# Editing a minibinder against a Bacteriovoracales sigma factor

The target is an RNA polymerase sigma factor from Bacteriovoracales, possibly a single domain of it.

Target sequence: MQKVKRFIFSSNRTKNDELIKRFKKEYLDNEAFVRSSIYWMVNSNSVDDLVQETFLKAWRGFDGFQDNSSFKTWIYRIAMNVVYTHFQKNSRVYETLEGVEQSDSGSDPEISDLISLGLMKLTPDQRQVFSLHYQLGFTYREVGELLEISEGTAKSRANSAKTKFVSFLNENGFKYE

Starting binder: DDEEERRRYRRKLRRRRRKALKVYNERYGTNITLEELYESEEILPVVLPYIFIYDLDDDDDDD

The two are predicted to dock like this:
Amino acid sequence: MQKVKRFIFSSNRTKNDELIKRFKKEYLDNEAFVRSSIYWMVNSNSVDDLVQETFLKAWRGFDGFQDNSSFKTWIYRIAMNVVYTHFQKNSRVYETLEGVEQSDSGSDPEISDLISLGLMKLTPDQRQVFSLHYQLGFTYREVGELLEISEGTAKSRANSAKTKFVSFLNENGFKYE
Amino acid sequence: DDEEERRRYRRKLRRRRRKALKVYNERYGTNITLEELYESEEILPVVLPYIFIYDLDDDDDDD
Repeated sequence: MQKVKRFIFSSNRTKNDELIKRFKKEYLDNEAFVRSSIYWMVNSNSVDDLVQETFLKAWRGFDGFQDNSSFKTWIYRIAMNVVYTHFQKNSRVYETLEGVEQSDSGSDPEISDLISLGLMKLTPDQRQVFSLHYQLGFTYREVGELLEISEGTAKSRANSAKTKFVSFLNENGFKYE
Repeated sequence: DDEEERRRYRRKLRRRRRKALKVYNERYGTNITLEELYESEEILPVVLPYIFIYDLDDDDDDD
């Protein structure tokens, strides 16, 4: 499916060699961050396609990328645009993926499945703030800058997401004791 | 200062994760290290419930 033709990369070869080297370095430095950011937003079946789409779009815009913001901030915004478009196109699918497959073995597959389901109960906006703050370690201020929302909105949304996630765990038999 | 705030939060988060991981390891008989927790996306979320147990915190400038 992801048929990225090298035709784009081979045109203007002499002018693009340094640009290609820079982009390859940014890809290597940031692919894991992009993958993690997408992983916490979607089901596992979509992650590879969305990561690939993200970096294709980033490459198309890389020549125009200014160093006014970090590449990490810039690529994150592209990734979330890709994720939100994915949700818009697949809203019915995500509403029907409510069933939970219980893990039948392993030391902790039931907890992992429960956590994944709890995250999917969050709205996309809640999940985004929750993962940025609690999983990726951004402050509320940094979340606000990344998402172009106030720090107060980021904090309120993160707290609402936390409450919803904890309530889901409690309702589904998780005990803190 | 924004950099100090970020560094402070991430240190606090690291302490919470270390505590949560200790509880997790004791409960499930595992021996996951903090380094492995930071390198694995499958492991990091499983300590989330235990992090919230240690509301512990001090990050109570929440209202």

All structures and binding outcomes here were computed, and none was measured.

## Step 1: Y28→F + F52→L

Binder Y28, in helix 1, grazed target I111, while F52, in helix 3, packed against target F130, Y134, K162, F165 and V166. Predicted affinity decreased, so the starting binder remained the parent sequence.

F28 still brushed I111, but L52 packed only on Y134. Leucine probably filled this largely nonpolar pocket less well than a phenyl ring.

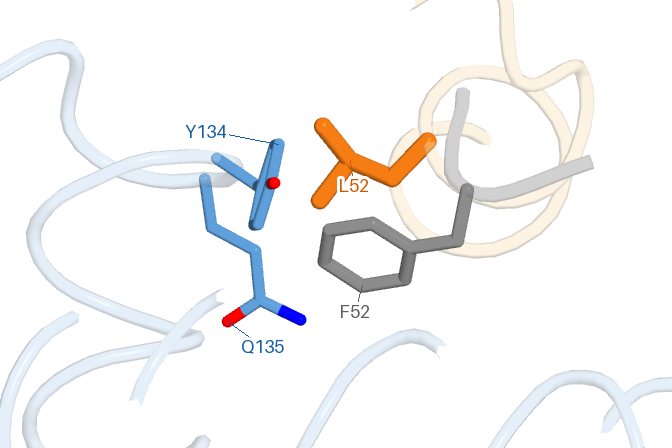
F52→L near target Y134 and Q135, with the old binder overlaid on the new pose (old side chain gray, new orange, target residues blue). Each close-up shows one of several predicted models, with close polar atoms joined by dashes; the text follows the consensus of the predictions, so the two can differ.

## Step 2: L13→Q + Y50→L

Binder L13, in helix 1, lightly touched target H133, Y134 and G137, and Y50, in helix 3, rested on target F174. The pair caused a large decrease in predicted affinity and was discarded.

No reliable pose emerged, so there were no new contacts to read, and this step could not separate the edits.

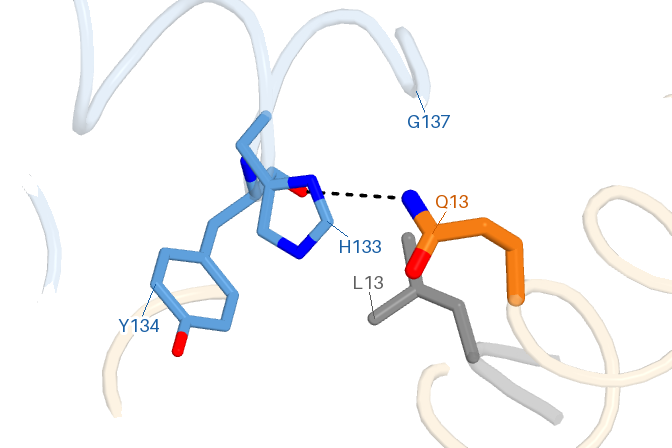
L13→Q beside target H133, Y134 and G137.

## Step 3: R16→W + S40→N

Neither binder R16, in helix 1, nor S40, in a loop, had a steady contact with the target. Predicted affinity increased, and this variant became the parent sequence.

The new residues made no steady contact either, and binder V46 lost its packing on target I111. The contacts did not explain the gain.

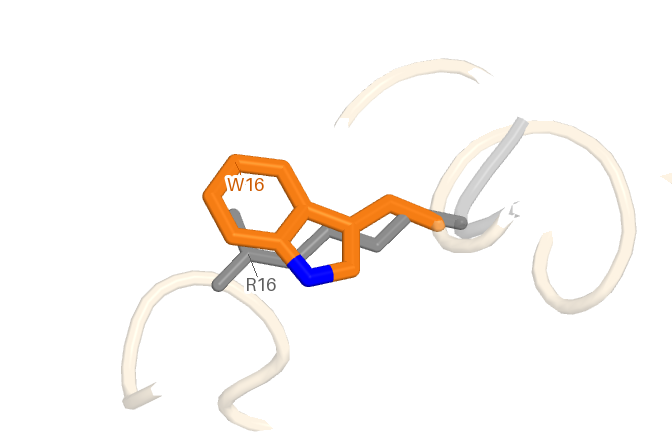
R16→W, with no target residue close enough to draw.

## Step 4: F52→E + D57→A

Binder F52 occupied the pocket around target F130 and F165, and D57, in the loop after helix 3, formed a salt bridge with target K162. Predicted affinity decreased sharply, and both edits were dropped.

The variant could not be placed with confidence. Putting a charge in a nonpolar pocket and removing a salt bridge were both plausible costs.

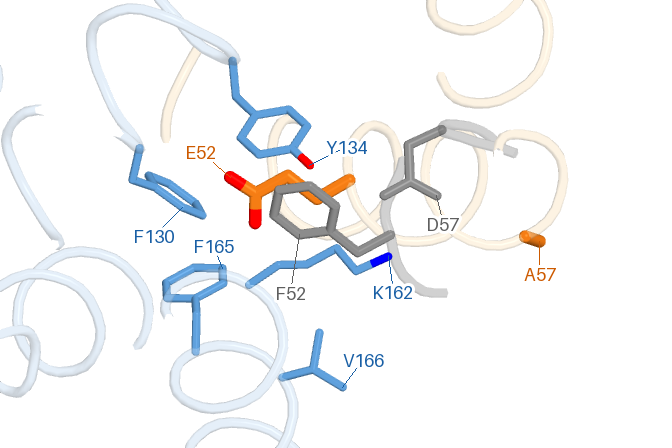
F52→E + D57→A laid onto the earlier pose, with target F130, Y134, K162, F165 and V166.

## Step 5: L44→Q + P49→A

In binder helix 3, L44 packed on target W40, and P49 on target I115, L169 and F174. An increase in predicted affinity made this the new parent sequence.

Q44 packed against and hydrogen-bonded to target Q135, while A49 touched I115, F165 and F174. Binder L48 traded target Q135 and F165 for W40 and Y134, and V46 regained I111. The new hydrogen bond may have helped, as may replacing a helix-distorting proline with a small, helix-friendly residue.

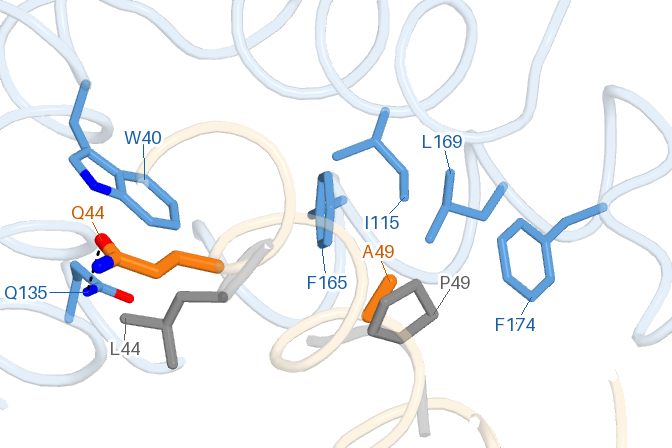
L44→Q + P49→A among target W40, I115, Q135, F165, L169 and F174.

## Step 6: E5→L + F52→Y

Binder E5, in helix 1, packed on target T139 and formed a salt bridge with R141, though it lay near the like-charged E151. Binder F52 sat in its pocket. Predicted affinity decreased steeply, and the parent sequence was kept.

L5 only skimmed T139, and Y52 packed on F165 alone. The lost salt bridge and a hydroxyl poorly suited to the pocket could both have contributed.

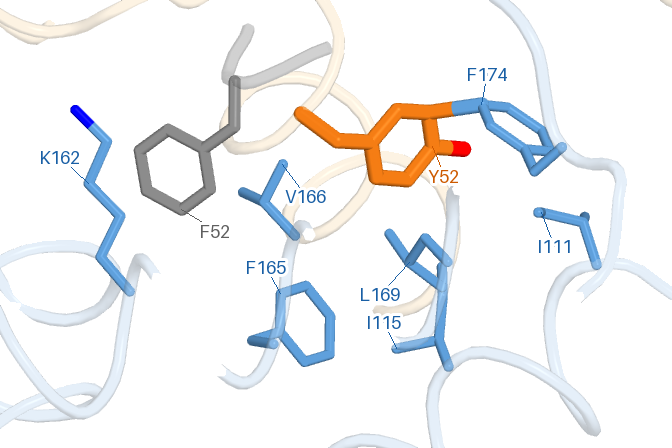
F52→Y with target I111, I115, K162, F165, V166, L169 and F174.

## Step 7: A49→K + F52→V

Binder A49 lay against target I115, F165 and F174, next to the pocket holding F52. The decrease in predicted affinity was large, and neither edit was retained.

The pose shifted. K49 reached target W40, S112 and I115 and hydrogen-bonded to S116, while V52 touched F130, Q135 and F165. A long, charged residue at a nonpolar site and an undersized pocket residue probably unseated helix 3.

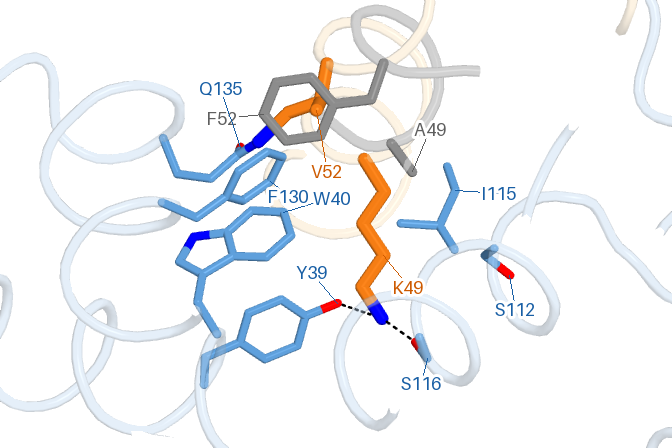
A49→K + F52→V, with the old binder overlaid on the new pose, near target W40, S112, I115, S116, F130 and Q135.

## Step 8: R27→Y + E41→K

Binder R27, in helix 1, grazed target K175 and E177. Binder E41, in helix 3, formed a salt bridge with target R35 and packed on Y39. Predicted affinity was essentially unchanged, so the parent sequence stayed.

Y27 found no steady partner, and K41 packed on S36 and Y39. Tolerance of this charge reversal suggested that the R35 salt bridge contributed little.

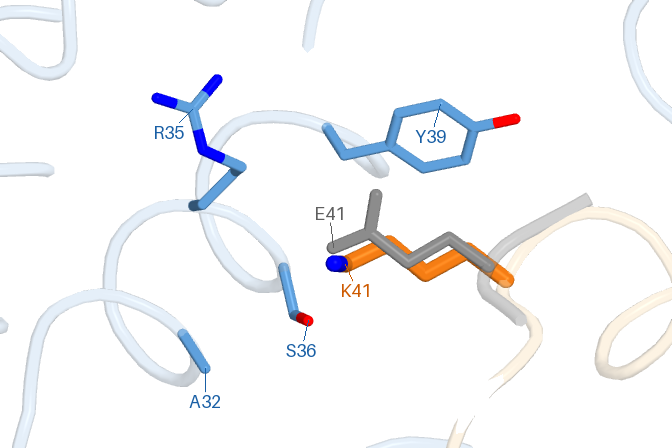
E41→K beside target A32, R35, S36 and Y39.

## Step 9: E41→Y + Y50→L

Binder E41 again started beside target R35 and Y39, and Y50 on target F174. Predicted affinity held about level, and the edits were not adopted.

Y41 packed on R35, S36 and Y39, while L50 lay against target Y176. Leucine thus seemed acceptable at 50, pointing to L13→Q as the likelier problem in step 2, although the parent sequence had since changed.

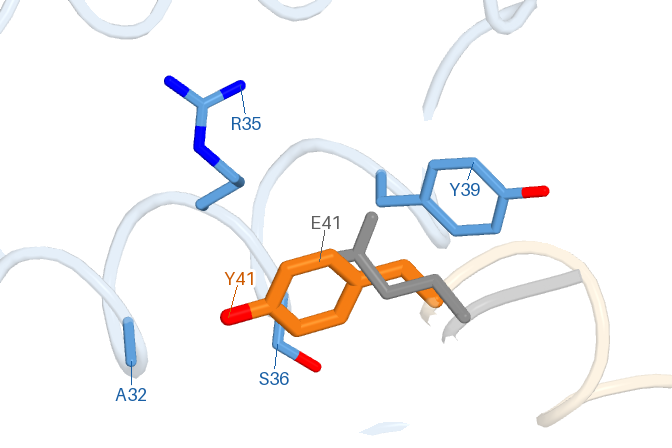
E41→Y beside target A32, R35, S36 and Y39.

## Step 10: P45→G + Y50→L

In binder helix 3, P45 packed on target W40 and Y50 on target F174. Predicted affinity increased, and both edits entered the parent sequence.

G45 lightly touched W40, I115 and Q135, and L50 packed on both F174 and Y176. Binder V23 gained target Y176 and E41 gained S36 and W40, while Q44 lost Q135. Removing the proline may have let the helix settle differently, though neither edit was tested alone.

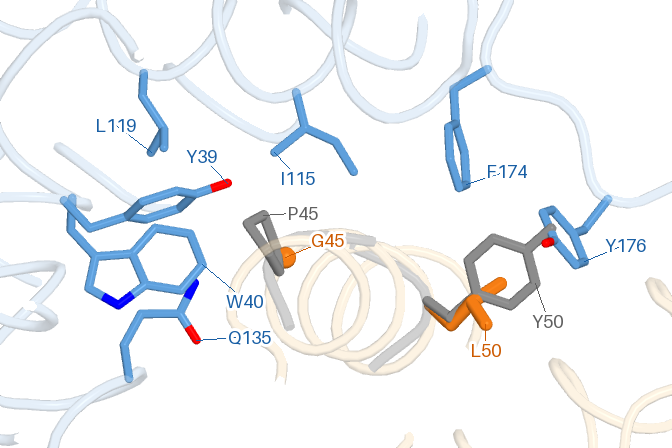
P45→G + Y50→L with target Y39, W40, I115, L119, Q135, F174 and Y176.

## Step 11: E5→K + V46→I

Binder E5 contacted target T139 and R141, and V46, in helix 3, packed on target I111. With little change in predicted affinity, the parent sequence stood.

K5 put a like charge near R141, while I46 reached both I111 and I115. The effects may have cancelled, or both may have been small. Either way, the E5 salt bridge looked dispensable, casting more suspicion on F52→Y in step 6.

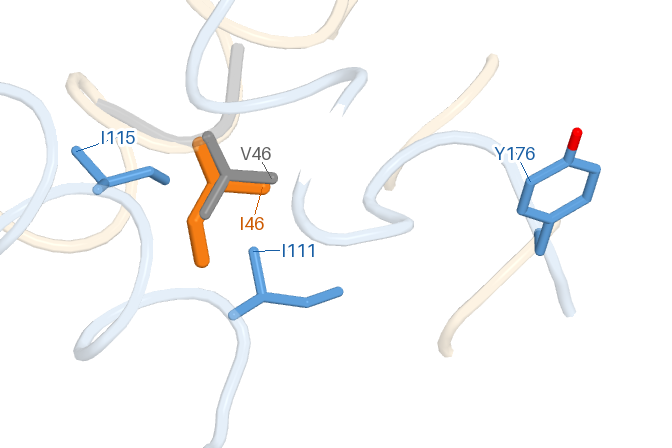
V46→I near target I111, I115 and Y176.

## Step 12: R17→T + D57→Y

Binder R17, in helix 1, hydrogen-bonded to the backbone of target Q135, and D57 paired with target K162. Predicted affinity decreased, and the variant was set aside.

T17 made no steady contact, and Y57 only brushed K162. Threonine was probably too short to reach the backbone, and tyrosine lacked the charge for a salt bridge. Either loss could have mattered.

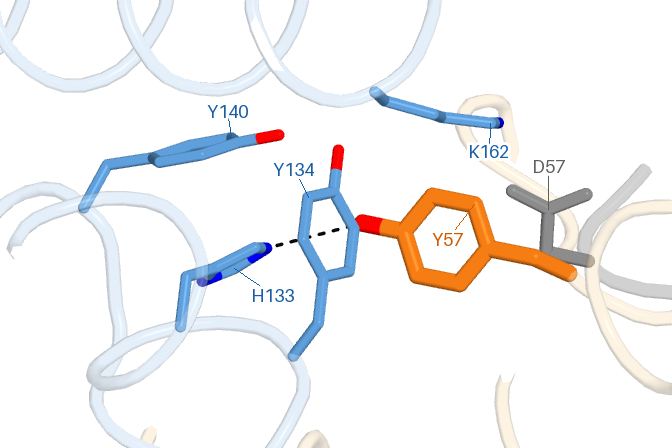
D57→Y near target H133, Y134, Y140 and K162.

## Step 13: V23→G + E41→M

Binder V23, in helix 1, packed on target Y176. Binder E41 hydrogen-bonded to target S36 and packed on Y39 and W40. Predicted affinity scarcely moved, leaving the parent sequence in place.

G23 lost contact, while M41 lay along R35, S36, Y39 and W40. Like lysine and tyrosine, methionine could apparently cover this surface about as well as glutamate.

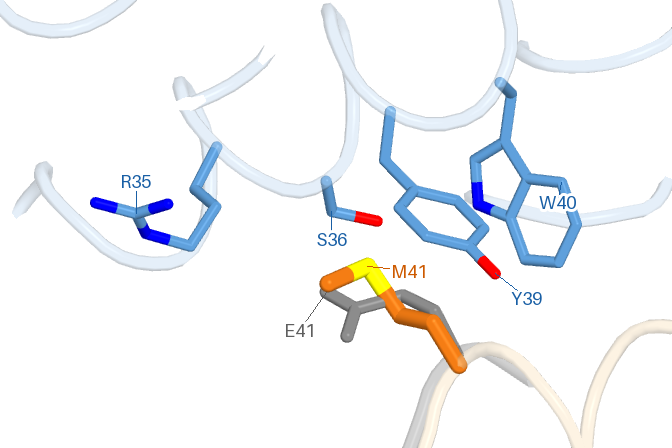
E41→M against target R35, S36, Y39 and W40.

## Step 14: L13→F + V23→R

Binder L13 skimmed target H133, Y134 and G137, while V23 rested on target Y176. A decrease in predicted affinity ruled the pair out.

F13 packed along target Y134, Q135, L136 and G137, and R23 made a backbone hydrogen bond with Y176. Binder R17 switched its hydrogen bond from Q135 to Y134, and E5 left T139. The bulkier ring may have nudged helix 1, but the contacts gave no clear explanation.

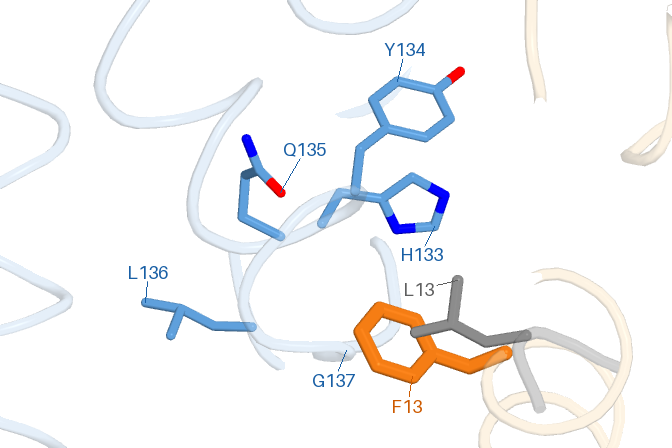
L13→F with target H133, Y134, Q135, L136 and G137.

## Step 15: V23→I + A49→I

Binder V23 touched target Y176, and A49 now packed only on target F174. Predicted affinity decreased, so neither edit was kept.

I23 retained Y176. I49 reached I111, I115, F165, L169 and F174, but binder L50 lost F174. Despite its wider reach, isoleucine may have wedged the helix outward, consistent with lysine's result at this position.

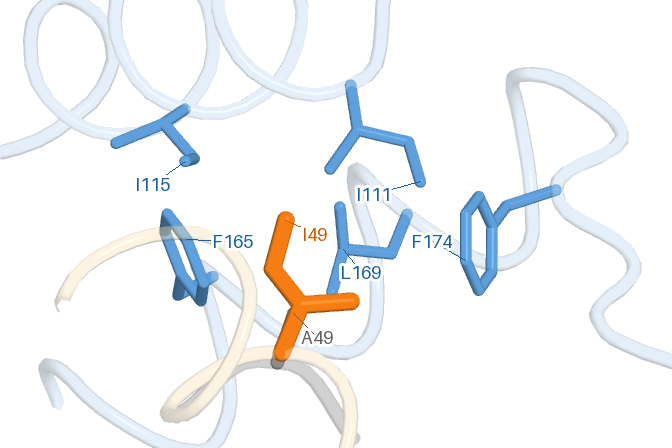
A49→I among target I111, I115, F165, L169 and F174.

## Step 16: D2→A + F52→Y

Binder D2, in helix 1, formed a salt bridge with target R141 near the like-charged E145, and F52 filled its usual pocket. Predicted affinity decreased, and the parent sequence was retained.

A2 just grazed R141, Y52 packed only on Y134 and K162, and binder D57 lost its salt bridge to K162. Tyrosine again seemed a poor fit, though D2→A may have shared the cost.

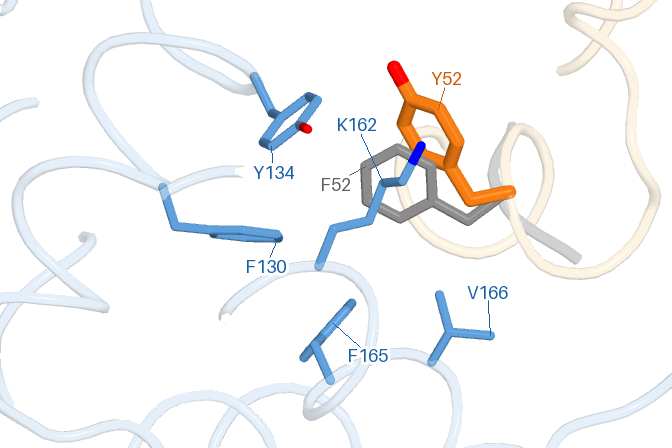
F52→Y with target F130, Y134, K162, F165 and V166.

## The resulting binder

The best design came from step 10 and carried R16→W + S40→N + L44→Q + P45→G + P49→A + Y50→L. Its interface was confidently modelled, with a large increase in predicted affinity over the start.

Final binder: DDEEERRRYRRKLRRWRRKALKVYNERYGTNITLEELYENEEIQGVVLALIFIYDLDDDDDDD

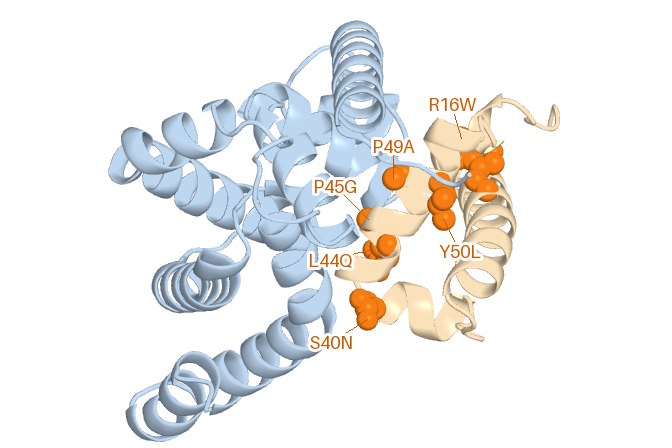
The whole final complex, with the target pale blue, the binder pale orange and side chains that differ from the start as orange spheres.

## What this target wants

The predictions favored phenylalanine at binder position 52, against target F130, Y134, K162, F165 and V166. Every variant with a smaller, charged or hydroxyl-bearing residue there fared worse, though each carried a second edit. Around it, they favored small residues at 45 and 49 and nonpolar packing from binder V46, L48, L50 and I53 on target I111, F130, L169, F174 and Y176.

Helix 1 supplied polar contacts: binder Y9, never varied, hydrogen-bonded to target H133, while R10 and R17 reached the backbone at G137 and Q135. Acidic D2 and E5 faced target R141, and D57, in the loop after helix 3, paired with K162. Position 41 accepted varied chemistry.

The predictions argued against bulk at 49, glutamine or phenylalanine in place of L13, and giving up R17 and D57 together. Extra contacts alone did not ensure higher predicted affinity.